The target is a bacterial protein of the nuclear transport factor 2 family.

Target sequence: MDHRQVWERYAQSWKVKTAKEKRALFAESLSPECVYQDPLQRCAGFEELEAYMLAFHQQIPGGHFVTKRFRTHHDKSIAEWDMCGADGQVLGDGVSFGEYDAAGRLVRMTGFFDVPDPQ

Starting nanobody, numbered sequentially along the chain: QVQLVESGGGLVRTGGSLRLSCAASGSGTVLLLVKWYRQAPGLQREWIATIRLNGDTEYASSVEGRFTGSRENEETVYLYLNNLEPEDTAVYYCEVIGFFSKGSYWGQGTQVTVSS

Predicted complex (target, then binder):
Amino acid sequence: MDHRQVWERYAQSWKVKTAKEKRALFAESLSPECVYQDPLQRCAGFEELEAYMLAFHQQIPGGHFVTKRFRTHHDKSIAEWDMCGADGQVLGDGVSFGEYDAAGRLVRMTGFFDVPDPQ
Amino acid sequence: QVQLVESGGGLVRTGGSLRLSCAASGSGTVLLLVKWYRQAPGLQREWIATIRLNGDTEYASSVEGRFTGSRENEETVYLYLNNLEPEDTAVYYCEVIGFFSKGSYWGQGTQVTVSS
Repeated sequence: MDHRQVWERYAQSWKVKTAKEKRALFAESLSPECVYQDPLQRCAGFEELEAYMLAFHQQIPGGHFVTKRFRTHHDKSIAEWDMCGADGQVLGDGVSFGEYDAAGRLVRMTGFFDVPDPQ
Repeated sequence: QVQLVESGGGLVRTGGSLRLSCAASGSGTVLLLVKWYRQAPGLQREWIATIRLNGDTEYASSVEGRFTGSRENEETVYLYLNNLEPEDTAVYYCEVIGFFSKGSYWGQGTQVTVSS
């Protein structure tokens, strides 16, 4: 099980439209005990992550992430990505840190990107 | 285009309570991250509360224990102001933080006046 392949299945889960499609990809890429975190939200487990991804699509219909660079060693990864709209235009960018469990599934996904209202 | 409307302000006596609301007008826009601020006359705008999509809340020490934020649904957030003091007199604003290119949105504010 290649960390890059697991990461790309996870990234695809942001792109697919329905909760059912997202859950199928979660089962292939994520631990049920996963924790997602970024500057806007923390999501523990599949239910919270799915809800957050659906909220993402309400604001940015067709929004998705394109991995530009991926590095991995041991049980860690770092991905540099563009956030794209439905027509492929780049709307933002960022970096994500990943941690993988012994089964090779993502168990932590931590995103870093600029927000418009710094504290 | 998202428009935010704060409401629920008014005149209340010391020790009274108010419920403020922050709601999107027009579209069914999700209020992902809501921050409440207030601005008293002659002072800078002060952050007082944050309400996240999952219901998590954070408060400034000046209001913790007296103010409670809650989420009604994806489009409406409340701020309950309890045990009001004259020093709480201010215009209260909500800010909604959006993803990336969506930026942030502010309402026009709602006046809260606390009399002795």

All structures and binding effects described here are computed, not measured.

## Mutant 1

What does S104->D do in the nanobody's CDR3, where serine only grazes the target's P116?

Predicted binding is essentially unchanged, and the starting design remains the running best. Aspartate grazes the same proline, while binder K35 gains contact with target Q119. This position is probably too peripheral for the charge to matter.

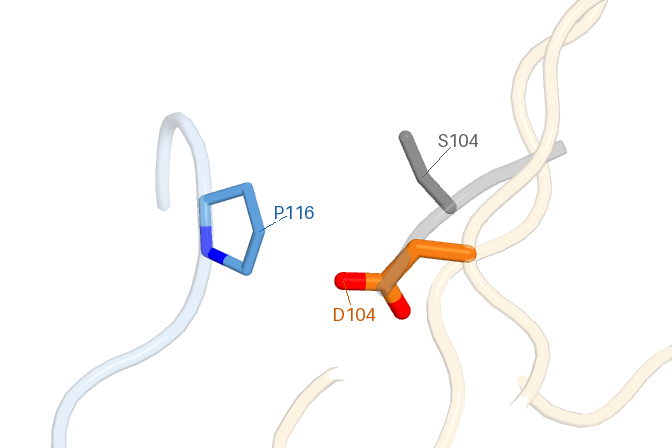
S104->D beside target P116, with the old side chain gray, the new one orange and target residues blue. Each close-up shows one of several predicted models, with close polar atoms joined by dashes; the text follows the consensus of the predictions, so the two can differ.

## Mutant 2

L53 in CDR2 brushes target Q41, Y52 and A55, and G98 in CDR3 brushes target L40, Q59 and P116. How does L53->N/G98->S fare?

The pair is predicted to weaken binding and is dropped. The mutant cannot be placed reliably on the target. A polar asparagine may suit the patch around target Y52 and A55 poorly, but the two effects cannot be separated.

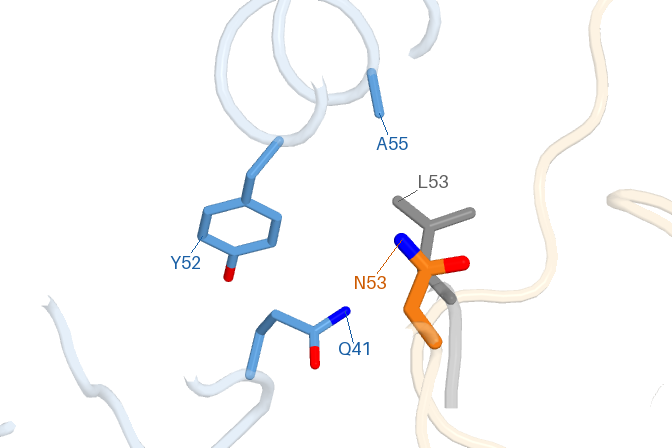
L53->N with target Q41, Y52 and A55.

## Mutant 3

In CDR3, F99 lies against target L40, Y52, F56, Q59 and I60, its backbone hydrogen-bonding to Q59, while F100 meets target W81, M83 and F113. What follows from F99->P/F100->Y?

Predicted binding is greatly reduced, so the starting design stays. No dependable binding geometry emerges. Proline removes an aromatic ring and the backbone NH, and tyrosine brings a hydroxyl into nonpolar surroundings; either could be responsible.

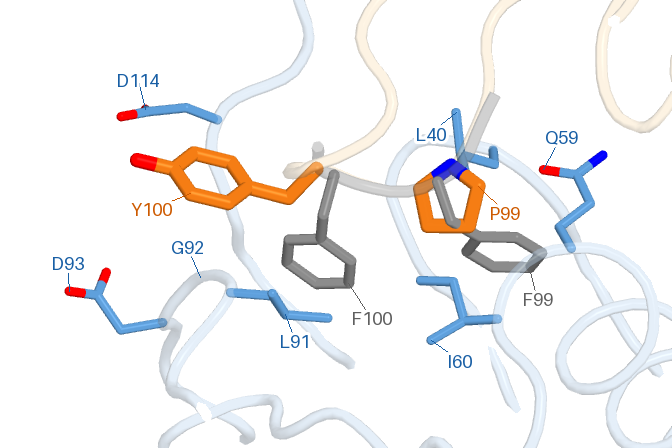
F99->P/F100->Y with target L40, Q59, I60, L91, G92, D93 and D114.

## Mutant 4

V30 in CDR1 touches target Q58 and bonds through its backbone to target Q59. L53 brushes the patch around target Y52, and F99 sits among target L40, Y52 and F56. What about V30->S/L53->Q/F99->N?

This mutant is predicted to weaken binding severely and is discarded. Its position on the target is uncertain. Making all three side chains polar plausibly sacrifices hydrophobic burial, though none can be blamed alone.

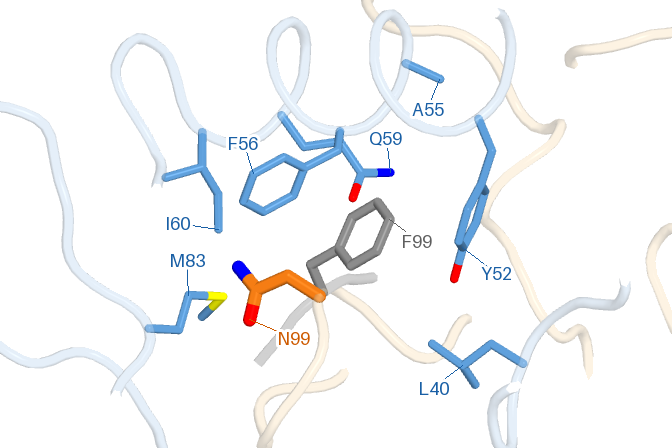
F99->N with target L40, Y52, A55, F56, Q59, I60 and M83.

## Mutant 5

F100->G removes the CDR3 ring that rests on target W81, M83 and F113. How does binding respond?

Predicted binding is about the same, and the substitution is not kept. Glycine only skims target M83 and L91, and binder L32 loses target L40. However, binder F99 reaches target M83 and framework Y37 reaches target P118, which may offset the losses.

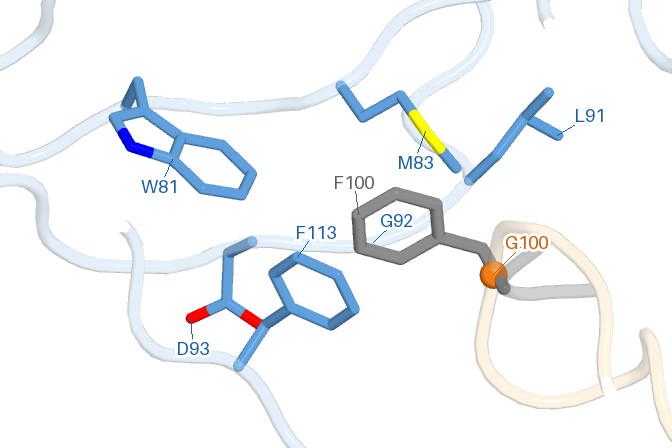
F100->G with target W81, M83, L91, G92, D93 and F113.

## Mutant 6

L32 in CDR1 nestles against target L40 and Y52. What is the effect of L32->Y?

Predicted binding is sharply reduced, leaving the running best as it was. The complex cannot be modelled with confidence. The likeliest explanation is that tyrosine is too bulky for a spot next to where binder F99 sits.

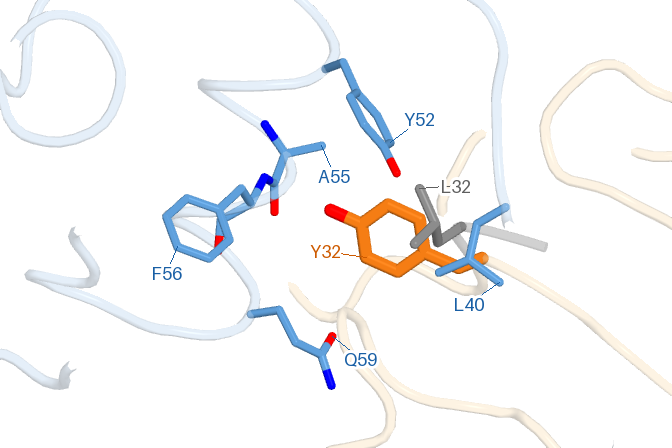
L32->Y with target L40, Y52, A55, F56 and Q59.

## Mutant 7

N54 in CDR2 touches target Q41 and hydrogen-bonds to it and to the backbone of target R42. G103 in CDR3 grazes target P116. What does N54->R/G103->P bring?

Together they are predicted to weaken binding greatly, and neither is retained. With no trustworthy placement, the cause is open: arginine puts a positive charge near target R42, while proline may distort CDR3.

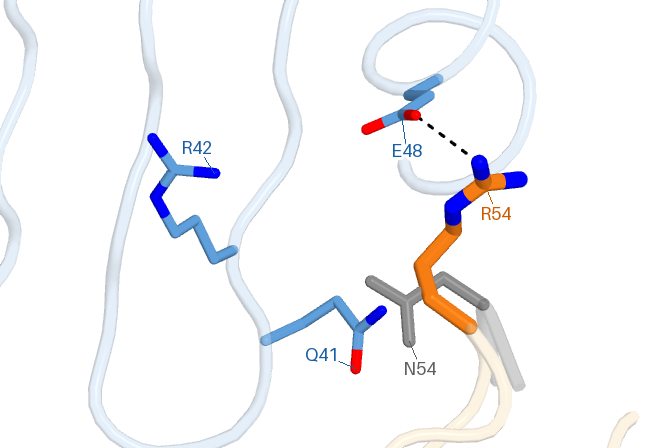
N54->R with target Q41, R42 and E48.

## Mutant 8

What happens with L32->P, which replaces the CDR1 leucine lying against target L40 and Y52?

Predicted binding is improved, and this mutant becomes the running best. Proline itself only skims target L40. Elsewhere, binder I97 gains target V115, binder F99 gains target A55, and binder N54 trades its bond to the target R42 backbone for one from its own backbone to target Q41. A compact, rigid residue may let the neighboring loops settle, consistent with tyrosine's poor showing here.

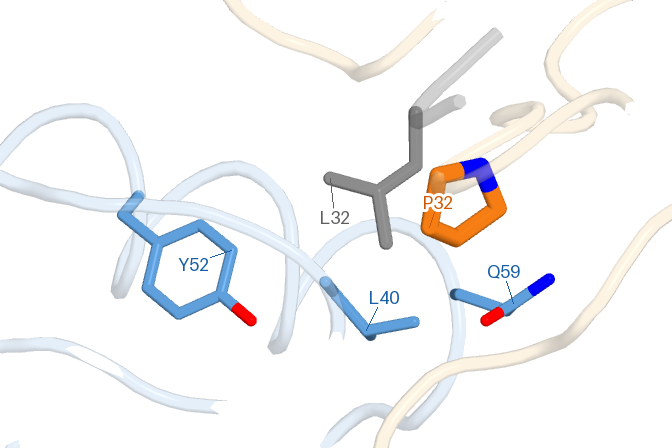
L32->P with target L40, Y52 and Q59.

## Mutant 9

In the running best, CDR2's L53 contacts target Y52. In CDR3, G98 grazes target L40, and S101 grazes target F113 and D114. How does L53->F/G98->M/S101->G compare?

The trio is predicted to strengthen binding and is carried forward. F53 spreads over target Q41, A51, Y52 and A55, with a backbone hydrogen bond to Q41. M98 leans on target Q59, while G101 makes only light contacts. Binder N54 regains its bond to target R42, and binder R52 loses one to the target P39 backbone. Broader packing probably helps, but this mutant cannot apportion the credit.

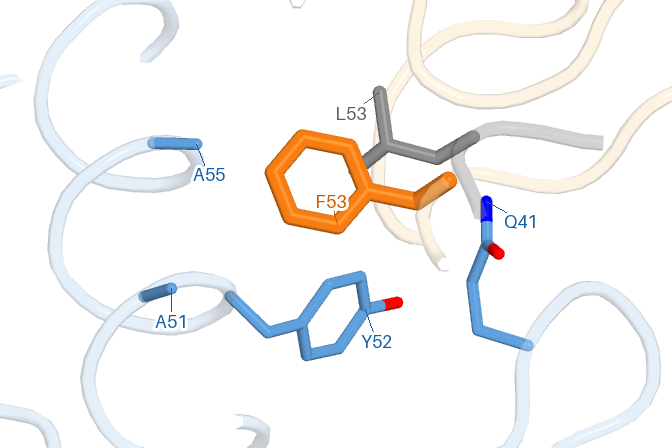
L53->F with target Q41, A51, Y52 and A55.

## Mutant 10

F100 in CDR3 now occupies a pocket of target W14, F56, F65, W81, M83 and F113. What does F100->M do?

Predicted binding is heavily reduced, so phenylalanine stays. Methionine keeps most of these partners but misses target W14 and F56, and binder Y37 loses target P118. A flexible chain probably fills this aromatic pocket less well than a ring. Glycine may have been tolerated earlier because F100 was then less deeply engaged.

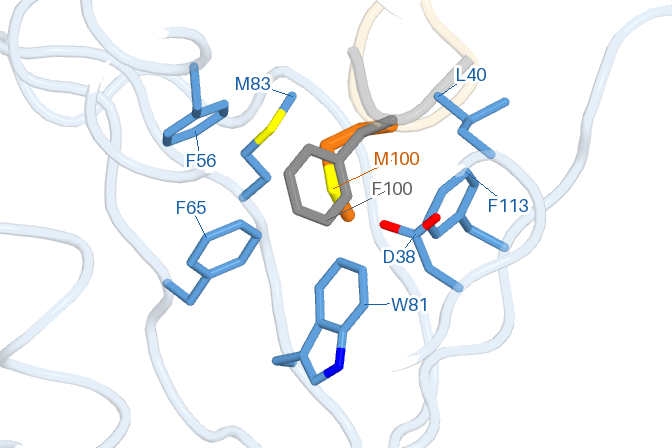
F100->M with target D38, L40, F56, F65, W81, M83 and F113.

## Mutant 11

N54 in CDR2 hydrogen-bonds to the backbone of target R42. What comes of N54->Y?

The substitution is predicted to strengthen binding and joins the running best. Tyrosine lies along target Q41 and E48, hydrogen-bonding to the E48 backbone and, through its own backbone, to Q41. Binder R52 regains its bond to target P39, though binder F53 loses target A51. A ring with a polar tip seems to suit this site by supplying both packing and hydrogen bonding.

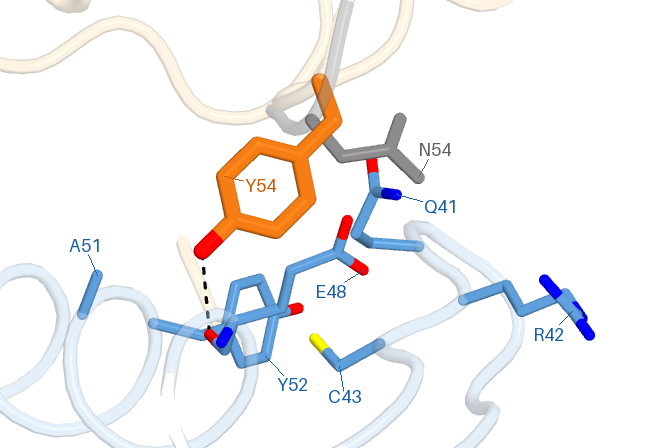
N54->Y with target Q41, R42, C43, E48, A51 and Y52.

## Mutant 12

V30 in CDR1 now touches target A55 and Q58 only lightly. How does V30->A turn out?

Predicted binding is much reduced, and valine is kept. Alanine makes the same light contacts, so these do not explain the result. Branched valine might help hold CDR1 in shape.

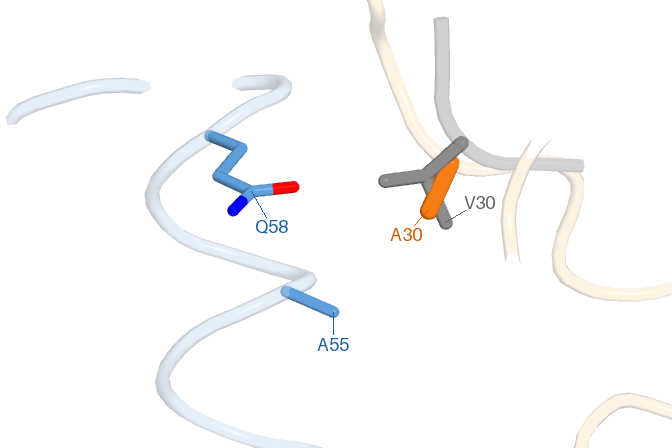
V30->A with target A55 and Q58.

## Mutant 13

In CDR1, G28 grazes target Q58 and L33 rests on target L40. In CDR3, F99 contacts target Y52, A55, F56 and Q59, with its backbone bonded to Q59. What is expected of G28->L/L33->I/F99->R?

The combination is predicted to weaken binding drastically and is set aside. No reliable complex is obtained. Arginine's charge in a largely nonpolar site is a natural suspect, although the CDR1 substitutions may contribute.

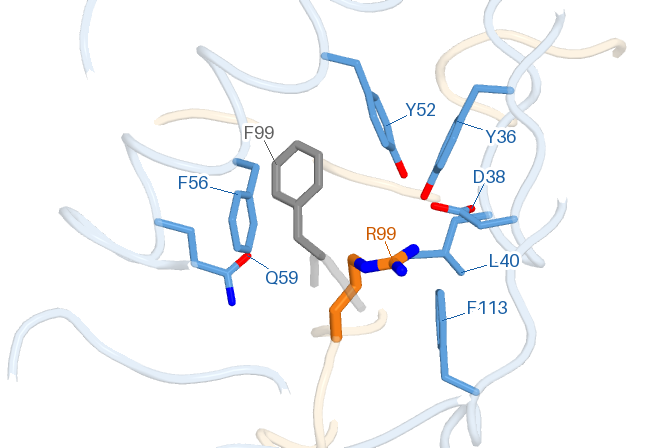
F99->R, laid onto the earlier design's pose, with target Y36, D38, L40, Y52, F56, Q59 and F113.

## Mutant 14

Binder L33 touches target L40, Y54 lies along target Q41 and E48, and F100 fills the pocket around target W81. Where does L33->V/Y54->H/F100->S lead?

Predicted binding is strongly reduced, and the running best stands. V33 still touches target L40, and H54 keeps most of tyrosine's contacts, minus the backbone bond to target Q41. S100 retains only target M83, and binder K102 and S104 lose contacts too. The emptied pocket is the likeliest cause, in line with F100->M, though it is not isolated here.

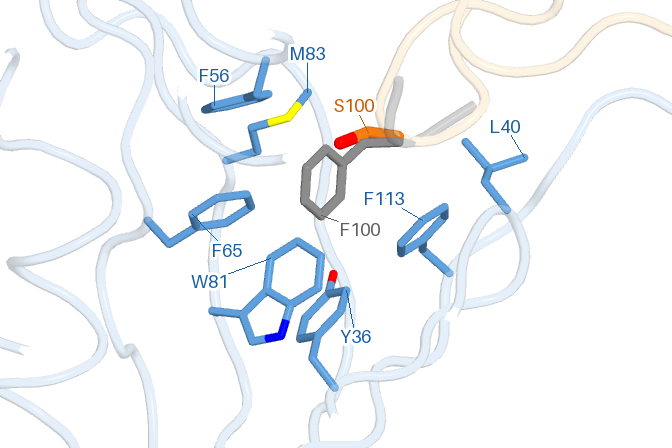
F100->S with target Y36, L40, F56, F65, W81, M83 and F113.

## Mutant 15

K102 in CDR3 touches target M83 and hydrogen-bonds to the target L91 backbone. Binder L33 meets target L40, and Y54 meets target Q41 and E48. What results from L33->M/Y54->N/K102->W?

These substitutions are predicted to weaken binding by a wide margin, and none is adopted. M33 keeps target L40, and W102 contacts target Q59, I60 and M83, hydrogen-bonding to Q59. N54 bonds to target Q41 but misses E48, while binder R52 and F53 lose hydrogen bonds to target L40 and Q41 respectively. A looser CDR2 may outweigh whatever tryptophan adds.

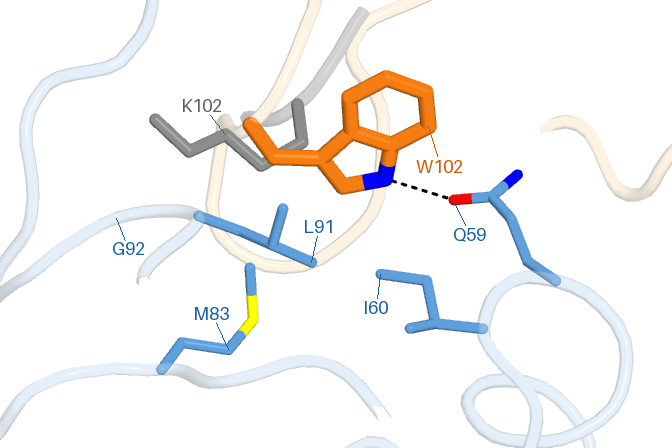
K102->W with target Q59, I60, M83, L91 and G92.

## Mutant 16

F53 in CDR2 covers target Q41, Y52 and A55, with a backbone bond to Q41. What does restoring the original residue, F53->L, do?

Predicted binding is greatly reduced, so F53 remains. Leucine keeps the backbone bond but loses the packing. Binder Y54 shifts toward target A51 and Y52, giving up its bond to target E48, and binder R52 loses its bond to target P39. The ring therefore appears both to cover this patch and to position its neighbors.

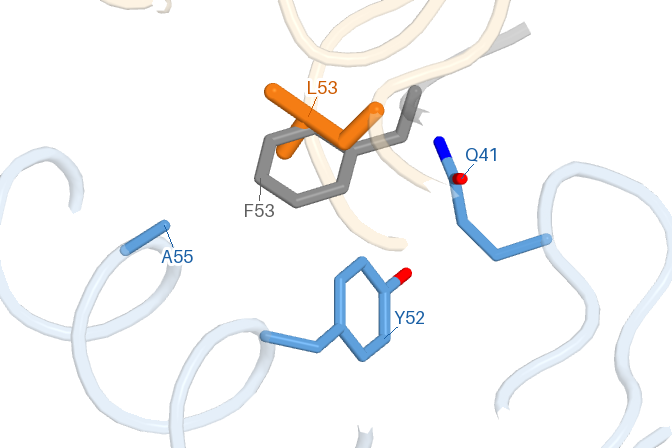
F53->L with target Q41, Y52 and A55.

## Mutant 17

D56 in CDR2 brushes target Q41, while K102 in CDR3 touches target M83 and bonds to the target L91 backbone. How does D56->E/K102->T perform?

Predicted binding is improved, making this the running best. The longer E56 hydrogen-bonds to target Q41. T102 keeps target M83 and exchanges the bond to target L91 for one to target Q59. Either new bond may help, though W102 also bonded to Q59 in a mutant that fared poorly.

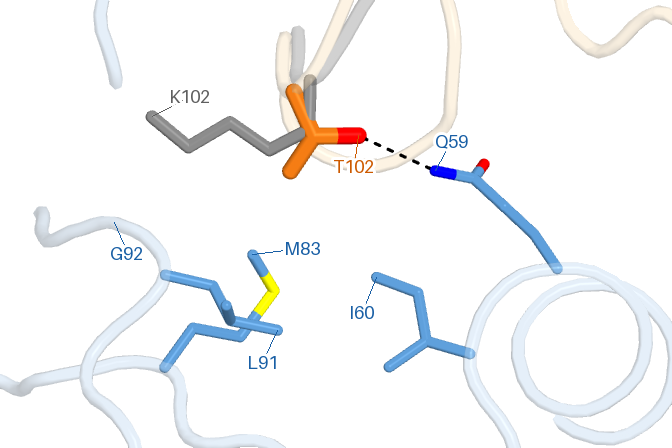
K102->T with target Q59, I60, M83, L91 and G92.

## What the target wants

The best design overall is mutant 17, which carries L32->P/L53->F/N54->Y/D56->E/G98->M/S101->G/K102->T. Its interface is modelled with confidence, and its predicted binding is greatly improved over the start.

Final sequence: QVQLVESGGGLVRTGGSLRLSCAASGSGTVLPLVKWYRQAPGLQREWIATIRFYGETEYASSVEGRFTGSRENEETVYLYLNNLEPEDTAVYYCEVIMFFGTGSYWGQGTQVTVSS

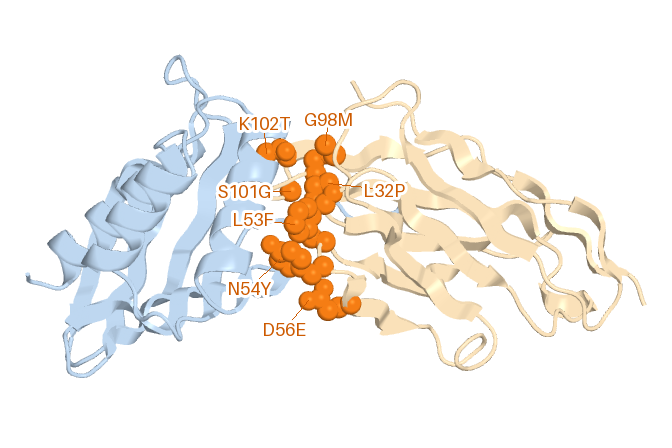
The final complex, with the target pale blue, the binder pale orange and side chains that differ from the start as orange spheres.

The predictions favor aromatic residues at the heart of the interface. In CDR3, F100 fills the pocket of target W14, F56, F65, W81, M83 and F113, and F99 covers the helix bearing target Y52, A55, F56 and Q59. In CDR2, F53 covers target Q41, Y52 and A55, and Y54 reaches target E48. Single substitutions support the rings at 53, 54 and 100, whereas F99 was only ever replaced alongside other residues.

Around this core, the models favor hydrogen bonds: binder R52 to the backbone of target P39 and L40, binder E56 and the backbones of F53 and Y54 to target Q41, and binder T102 and the F99 backbone to target Q59. In CDR1, they prefer valine at 30 and compact proline at 32. Binder L33 and I97 supply nonpolar contact with target L40, and framework Y37 and W106 meet target P118.

The predictions argue against tyrosine at binder position 32, alanine at 30, leucine in place of F53, and giving up the F100 ring once it is deeply seated. Polar or charged residues at 53 and 99, and proline at 99, also look unfavorable, though that evidence comes only from combined substitutions.